# Reading a minibinder interface on a BLUF protein

The surface this binder covers runs from a set of beta strands, across the loops that adjoin them, to a helix near the end of the target chain. It mixes nonpolar side chains with asparagines and backbone groups available for hydrogen bonds. The target is a BLUF domain-containing protein from Flavobacteriaceae, and its partner is a helical minibinder of 68 residues.

Target sequence: MTYTICYVSSASRELENNELENLFYEVQTNNDDADITGVLLYYYGNFLQVLEGEKDILLDLFESIKKDKRHKNIITIFNKQNEHRIFEGYKSGFSIVKTKSDLKNLKEYLNKTKDTTPFSTSVLGLLEPFLI

Starting binder: SKDWLFKLFPDKSIAKDLYFLNTLEDYKKLLNIVNNTLKNPKDDPKARKYWKRMKKATKIVIKILEAQ

All structures and binding changes here are computed, and none has been confirmed by measurement. Each variant is made from, and compared with, the current lead, meaning the best design so far.

## T to I at position 37

Binder T37, in helix 3, rests against target Y44 and hydrogen-bonds to target N46. With isoleucine here, predicted binding is far down versus the starting design, which stays the lead.

The variant cannot be placed reliably on the target, so there are no new contacts to read. Isoleucine is branched like threonine but lacks its hydroxyl, so the lost hydrogen bond, the added bulk or both may be responsible.

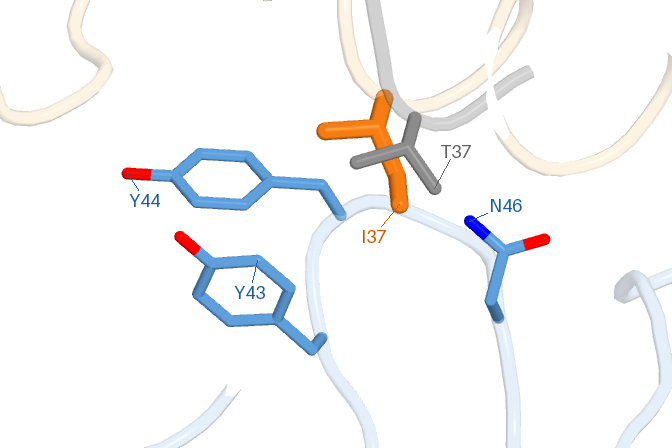
T to I at position 37, with the old side chain in gray, the new one in orange and target Y43, Y44 and N46 in blue. Dashes in these pictures mark polar contacts in a single prediction; the text follows the consensus of the predictions, so the two can differ.

## P to M at position 41

Binder P41, in the loop after helix 3, only grazes target Y44. Changing it to methionine is a large predicted gain for binding, and the variant becomes the current lead.

M41 packs against Y44. Farther away, binder F20 gains contact with target I77 and L126, and binder L21 with target I75, while binder K42 leaves Y44. Removing proline's backbone constraint may let the binder settle better, with a nonpolar side chain against the tyrosine ring.

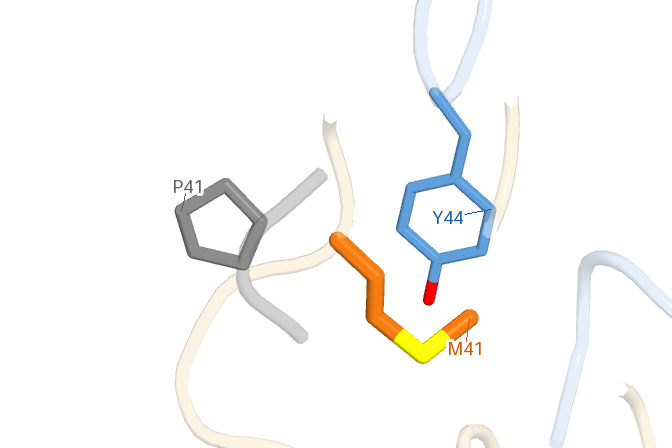
P to M at position 41, beside target Y44.

## F to K at position 20

Binder F20, in helix 2, sits against target I77, F78, S122 and L126. Versus the current lead, the lysine variant is predicted to be the weaker binder, so F20 stays.

K20 finds no lasting partner. Binder D26 also loses target I75, and binder D44 loses its salt bridge to target K100. A flexible, charged side chain is probably a poor substitute for a ring on this largely hydrophobic patch.

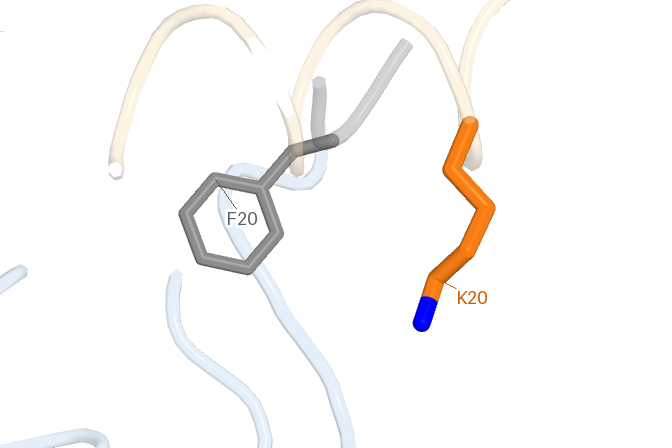
F to K at position 20, with the old binder laid onto the new pose and no target residue near enough to draw.

## N to G at position 32 and M to L at position 41

Binder N32, in helix 3, touches and hydrogen-bonds to target N73, while M41 lies against target Y44. With glycine and leucine on the binder, predicted binding is flat, and the lead is unchanged.

G32 only brushes target S10 and N73, and L41 keeps the Y44 contact. Binder N36 gains target S10, but binder D44 and A47 lose their links to target K100 and I132, respectively. The N32 hydrogen bond looks dispensable, although the mutations could be offsetting each other.

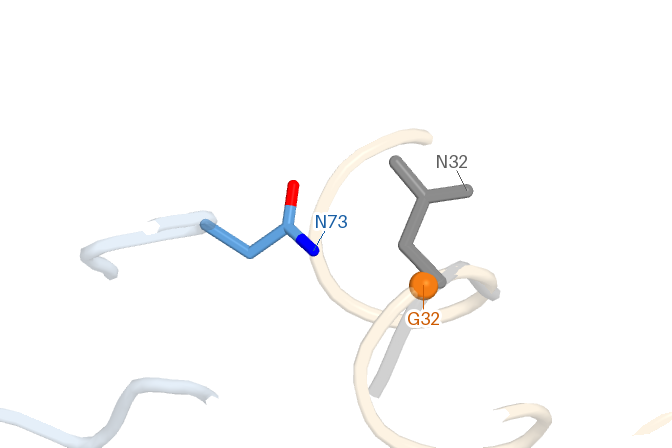
N to G at position 32, beside target N73.

## N to F at position 40

Binder N40, in helix 3, leans on target Y44 and hydrogen-bonds to its backbone. Phenylalanine here is a predicted loss for binding and is not kept.

F40 spreads over target E14, Y44 and G45, but the hydrogen bond is gone and binder T37 no longer touches Y44. The ring's wider reach apparently fails to repay those losses on this fairly polar edge.

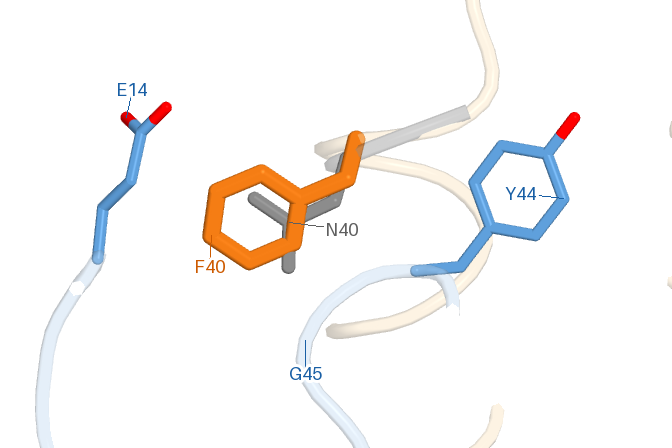
N to F at position 40, with target E14, Y44 and G45.

## D to I at position 26 and K to Y at position 29

In binder helix 3, D26 touches target I75, while K29 lies along target N73 and I75 and hydrogen-bonds to the I74 backbone. Versus the current lead, the double variant is expected to be by far the weaker binder, and it is dropped.

No dependable bound arrangement emerges. Losing the lysine's hydrogen bond may contribute, but neither mutation can be singled out.

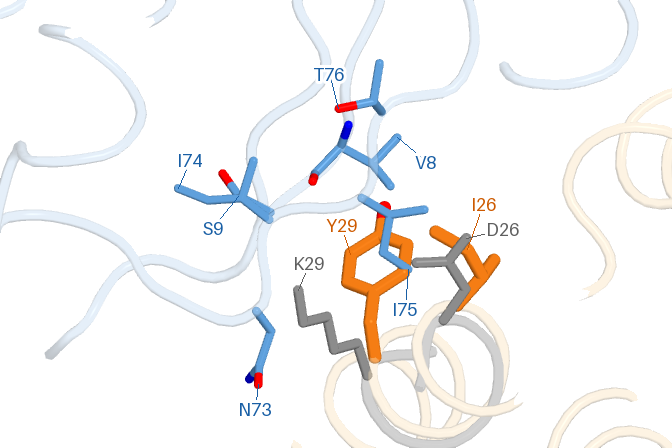
D to I at position 26 and K to Y at position 29, laid onto the earlier design's pose near target V8, S9 and N73 to T76.

## K to A at position 29

This mutation trims binder K29, which contacts target N73, I75 and the I74 backbone, to a methyl group. With alanine on the binder, predicted binding is down, and the current lead stands.

A29 still touches N73 and I75 but makes no hydrogen bond to I74. With no contacts changing elsewhere, that bond is a likely part of lysine's value.

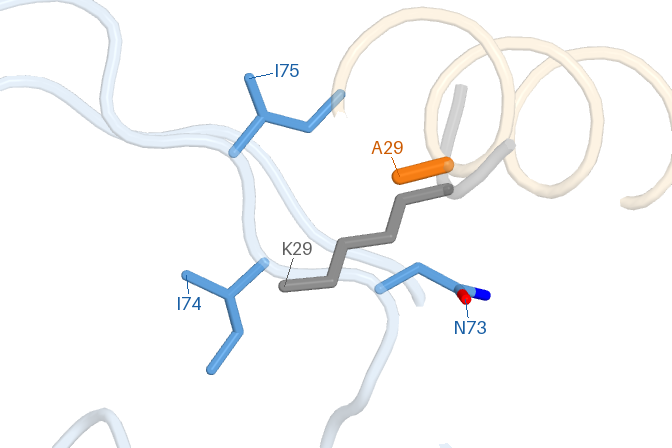
K to A at position 29, with target N73, I74 and I75.

## D to L at position 26 and N to R at position 32

Binder D26 meets target I75, and binder N32 touches and hydrogen-bonds to target N73. Replacing them with leucine and arginine is a large predicted loss for binding, so neither is carried forward.

R32 preserves the interactions with N73, while L26 hardly reaches I75. In binder helix 2, D17 gains a hydrogen bond to target S122, but F20 comes away from target I77, S122 and L126. That shift may explain the loss, though which mutation causes it is unclear.

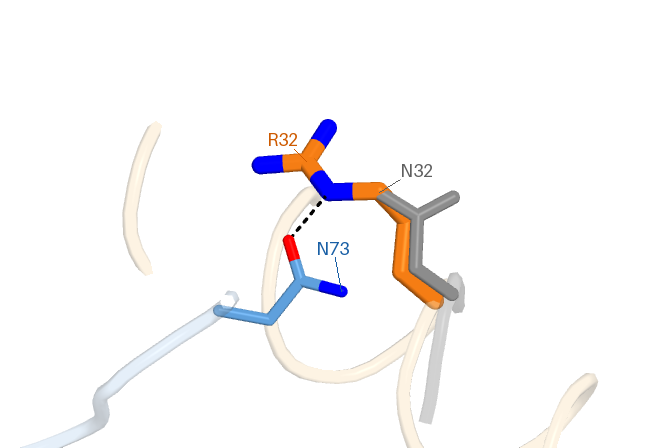
N to R at position 32, beside target N73.

## D to E at position 3

Binder D3, in helix 1, has no consistent contact with the target. Glutamate here is computed to be binding-neutral, and the lead keeps D3.

E3 also stays clear of the target. A swap that preserves charge outside the interface presumably has little to act on.

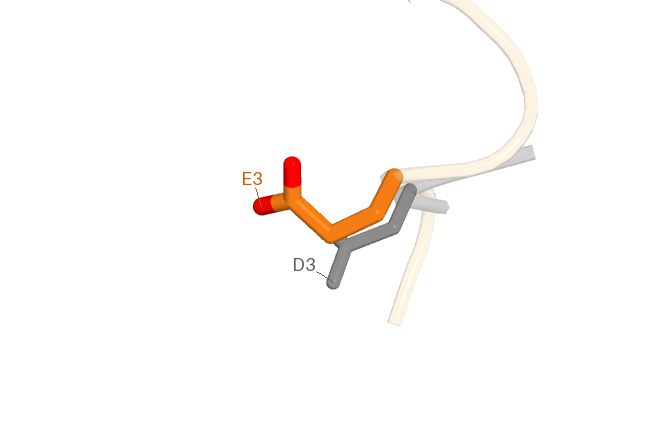
D to E at position 3, with no target residue close enough to show.

## M to V at position 41

Binder M41 reaches from its loop to target Y44. Versus the current lead, the valine variant is predicted to be about as good a binder, and M41 stays.

V41 still covers Y44. Binder I33 gains target N73 and binder N36 gains target S10, while binder A47 loses target I132. Together with the leucine variant, this suggests that several nonpolar side chains can serve in place of proline.

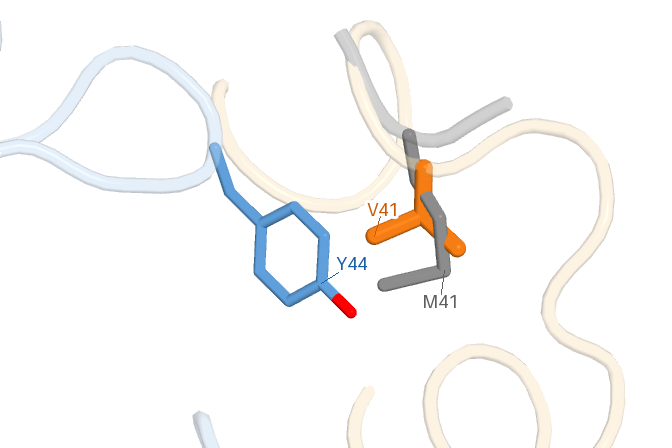
M to V at position 41, beside target Y44.

## N to L at position 36 and D to F at position 44

Binder N36, in helix 3, hydrogen-bonds to target N46 and the G45 backbone, and the binder's loop residue D44 forms a salt bridge with target K100. With leucine and phenylalanine in their places, modelled binding is level with the current lead, which is retained.

L36 now rests on G45 and F44 on K100, while binder I33 trades target I75 for N46. Nonpolar packing may roughly compensate for the lost polar interactions.

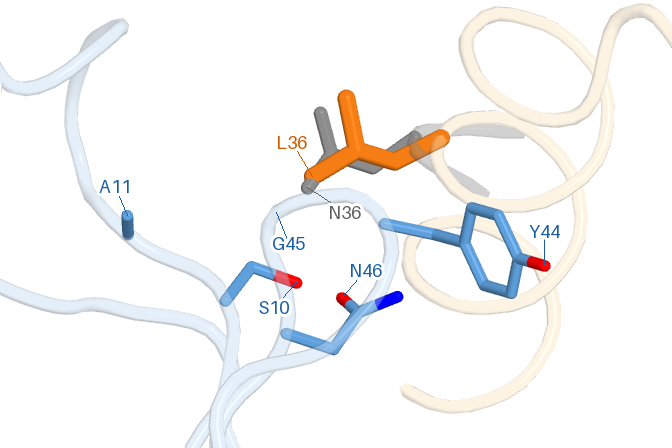
N to L at position 36, with target S10, A11, Y44, G45 and N46.

## K to E at position 29

This mutation reverses the charge of binder K29, the partner of target N73, I75 and the I74 backbone. It is a predicted loss for binding, and lysine stays.

Like alanine, E29 keeps the packing and loses the hydrogen bond. Other contacts reshuffle, with binder W51 gaining a hydrogen bond to target Y43 and binder F20 leaving target S122. Neither the glutamate nor the alanine side chain normally donates a hydrogen bond, which plausibly explains both results.

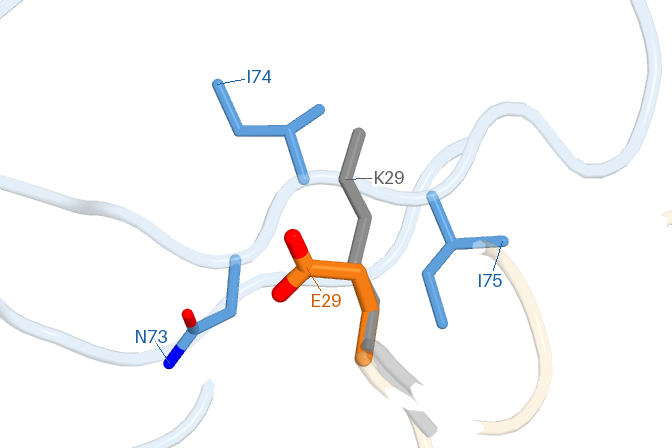
K to E at position 29, with target N73, I74 and I75.

## L to W at position 30 and N to R at position 40

In binder helix 3, L30 makes only glancing contact with target I75, while N40 touches target Y44 and bonds to its backbone. Versus the current lead, this variant is predicted to be the stronger binder, and both mutations are carried forward.

W30 reaches target V8, I75 and F130, and R40 lies along target Y44 and G45 without the backbone bond. Among other shifts, binder D17 gains target P129 and binder T37 gains target Y43. Tryptophan may fill hydrophobic space that leucine leaves open, outweighing the lost bond, but neither mutation is tested alone.

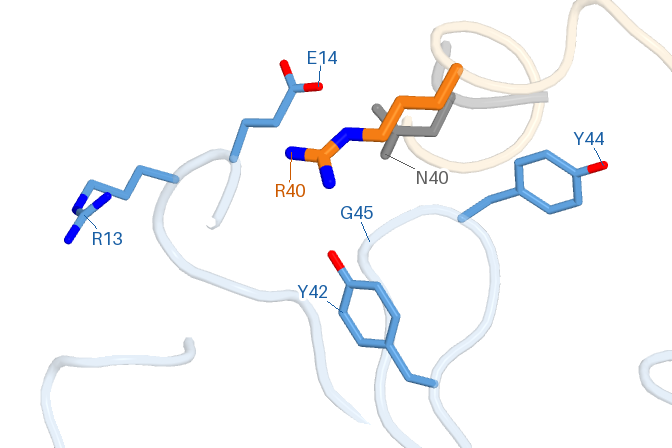
N to R at position 40, with target R13, E14, Y42, Y44 and G45.

## D to F at position 17

Binder D17, in helix 2, touches target P129. With phenylalanine on the binder, predicted binding is up, and this variant becomes the current lead.

F17 covers target L126 as well as P129. Binder S13 gains target E128 and binder M54 gains P129, while binder L21 loses target I75. An aromatic ring probably suits this nonpolar helix face better than a carboxylate, which is costly to remove from water.

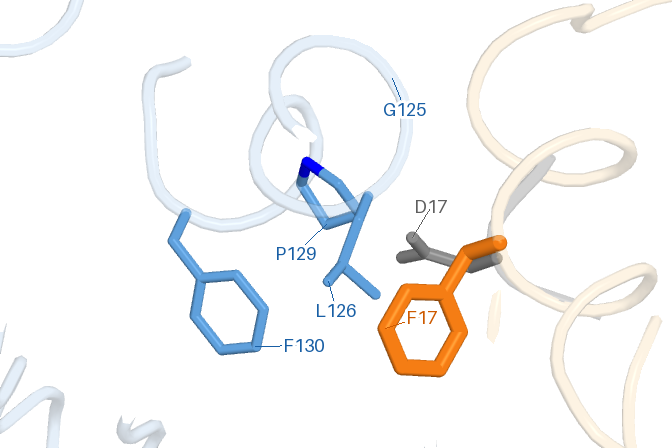
D to F at position 17, with target G125, L126, P129 and F130.

## Y to M at position 50

Binder Y50, in helix 4, packs against target P129 and I132. Methionine here is predicted to be binding-neutral, so the lead keeps tyrosine.

M50 touches the same residues. Binder F17 gains target F130, and binder S13 loses target E128. Nonpolar bulk seems to matter more here than the ring or its hydroxyl.

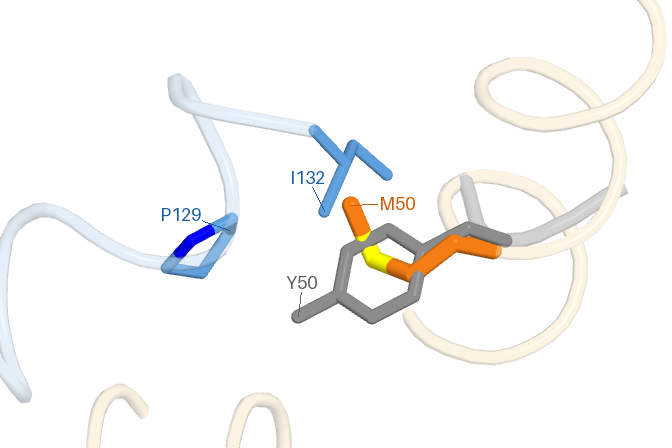
Y to M at position 50, with target P129 and I132.

## F to Y at position 20

In the current lead, binder F20 sits against target I77, S122 and L126. The tyrosine variant is expected to be a roughly equal binder, and it is not adopted.

Y20 keeps that packing and adds a hydrogen bond to the S122 backbone. The ring probably does most of the work, while the new bond may only repay the hydroxyl's lost contact with water.

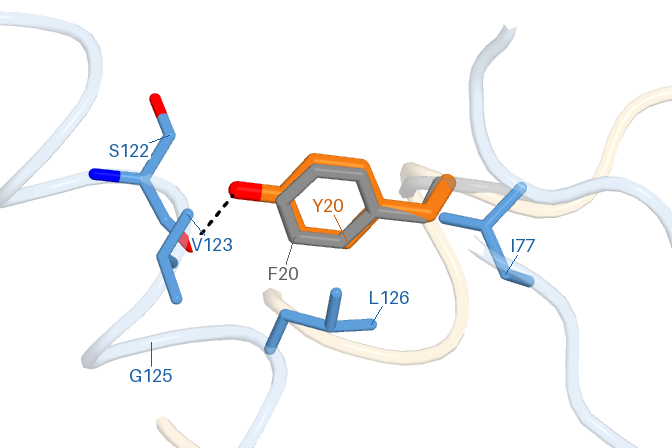
F to Y at position 20, with target I77, S122, V123, G125 and L126.

## What this target wants from a binder

The best design carries D to F at position 17, L to W at position 30, N to R at position 40 and P to M at position 41. It is predicted to bind far better than the start, and its interface is modelled with confidence.

Final binder: SKDWLFKLFPDKSIAKFLYFLNTLEDYKKWLNIVNNTLKRMKDDPKARKYWKRMKKATKIVIKILEAQ

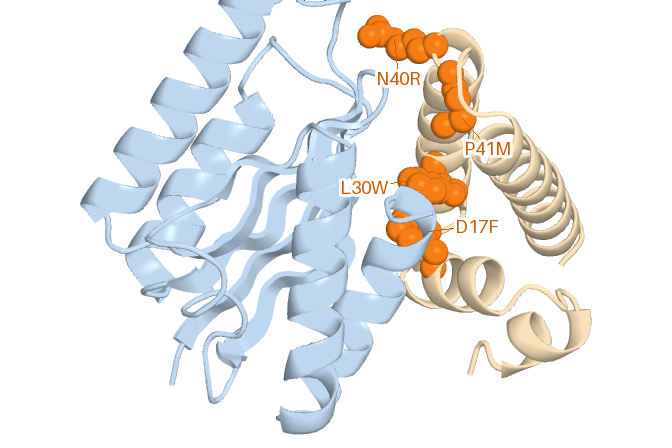
The final complex, with the target in pale blue, the binder in pale orange and side chains that differ from the start as orange spheres.

The predictions favor aromatic rings at binder positions 17 and 20, facing the target surface around I77, L126 and P129. At position 41, they favor a nonpolar side chain against target Y44, and methionine, valine and apparently leucine all serve. Binder W30 and R40 are favored as a pair, and position 50 accepts tyrosine or methionine. Binder I33 and W51 also sit in the interface, but are never varied.

Among polar residues, the predictions favor binder K29 bonding to the target's I74 backbone and binder T37 bonding to target N46. The polar contacts at binder positions 32, 36 and 44 look more negotiable, though that evidence comes only from paired mutations.

On the binder, the predictions argue against lysine at 20, alanine or glutamate at 29, isoleucine at 37, phenylalanine at 40 and proline at 41. Keeping D26 is also prudent, since both variants that make it hydrophobic fare far worse, although each carries a second mutation.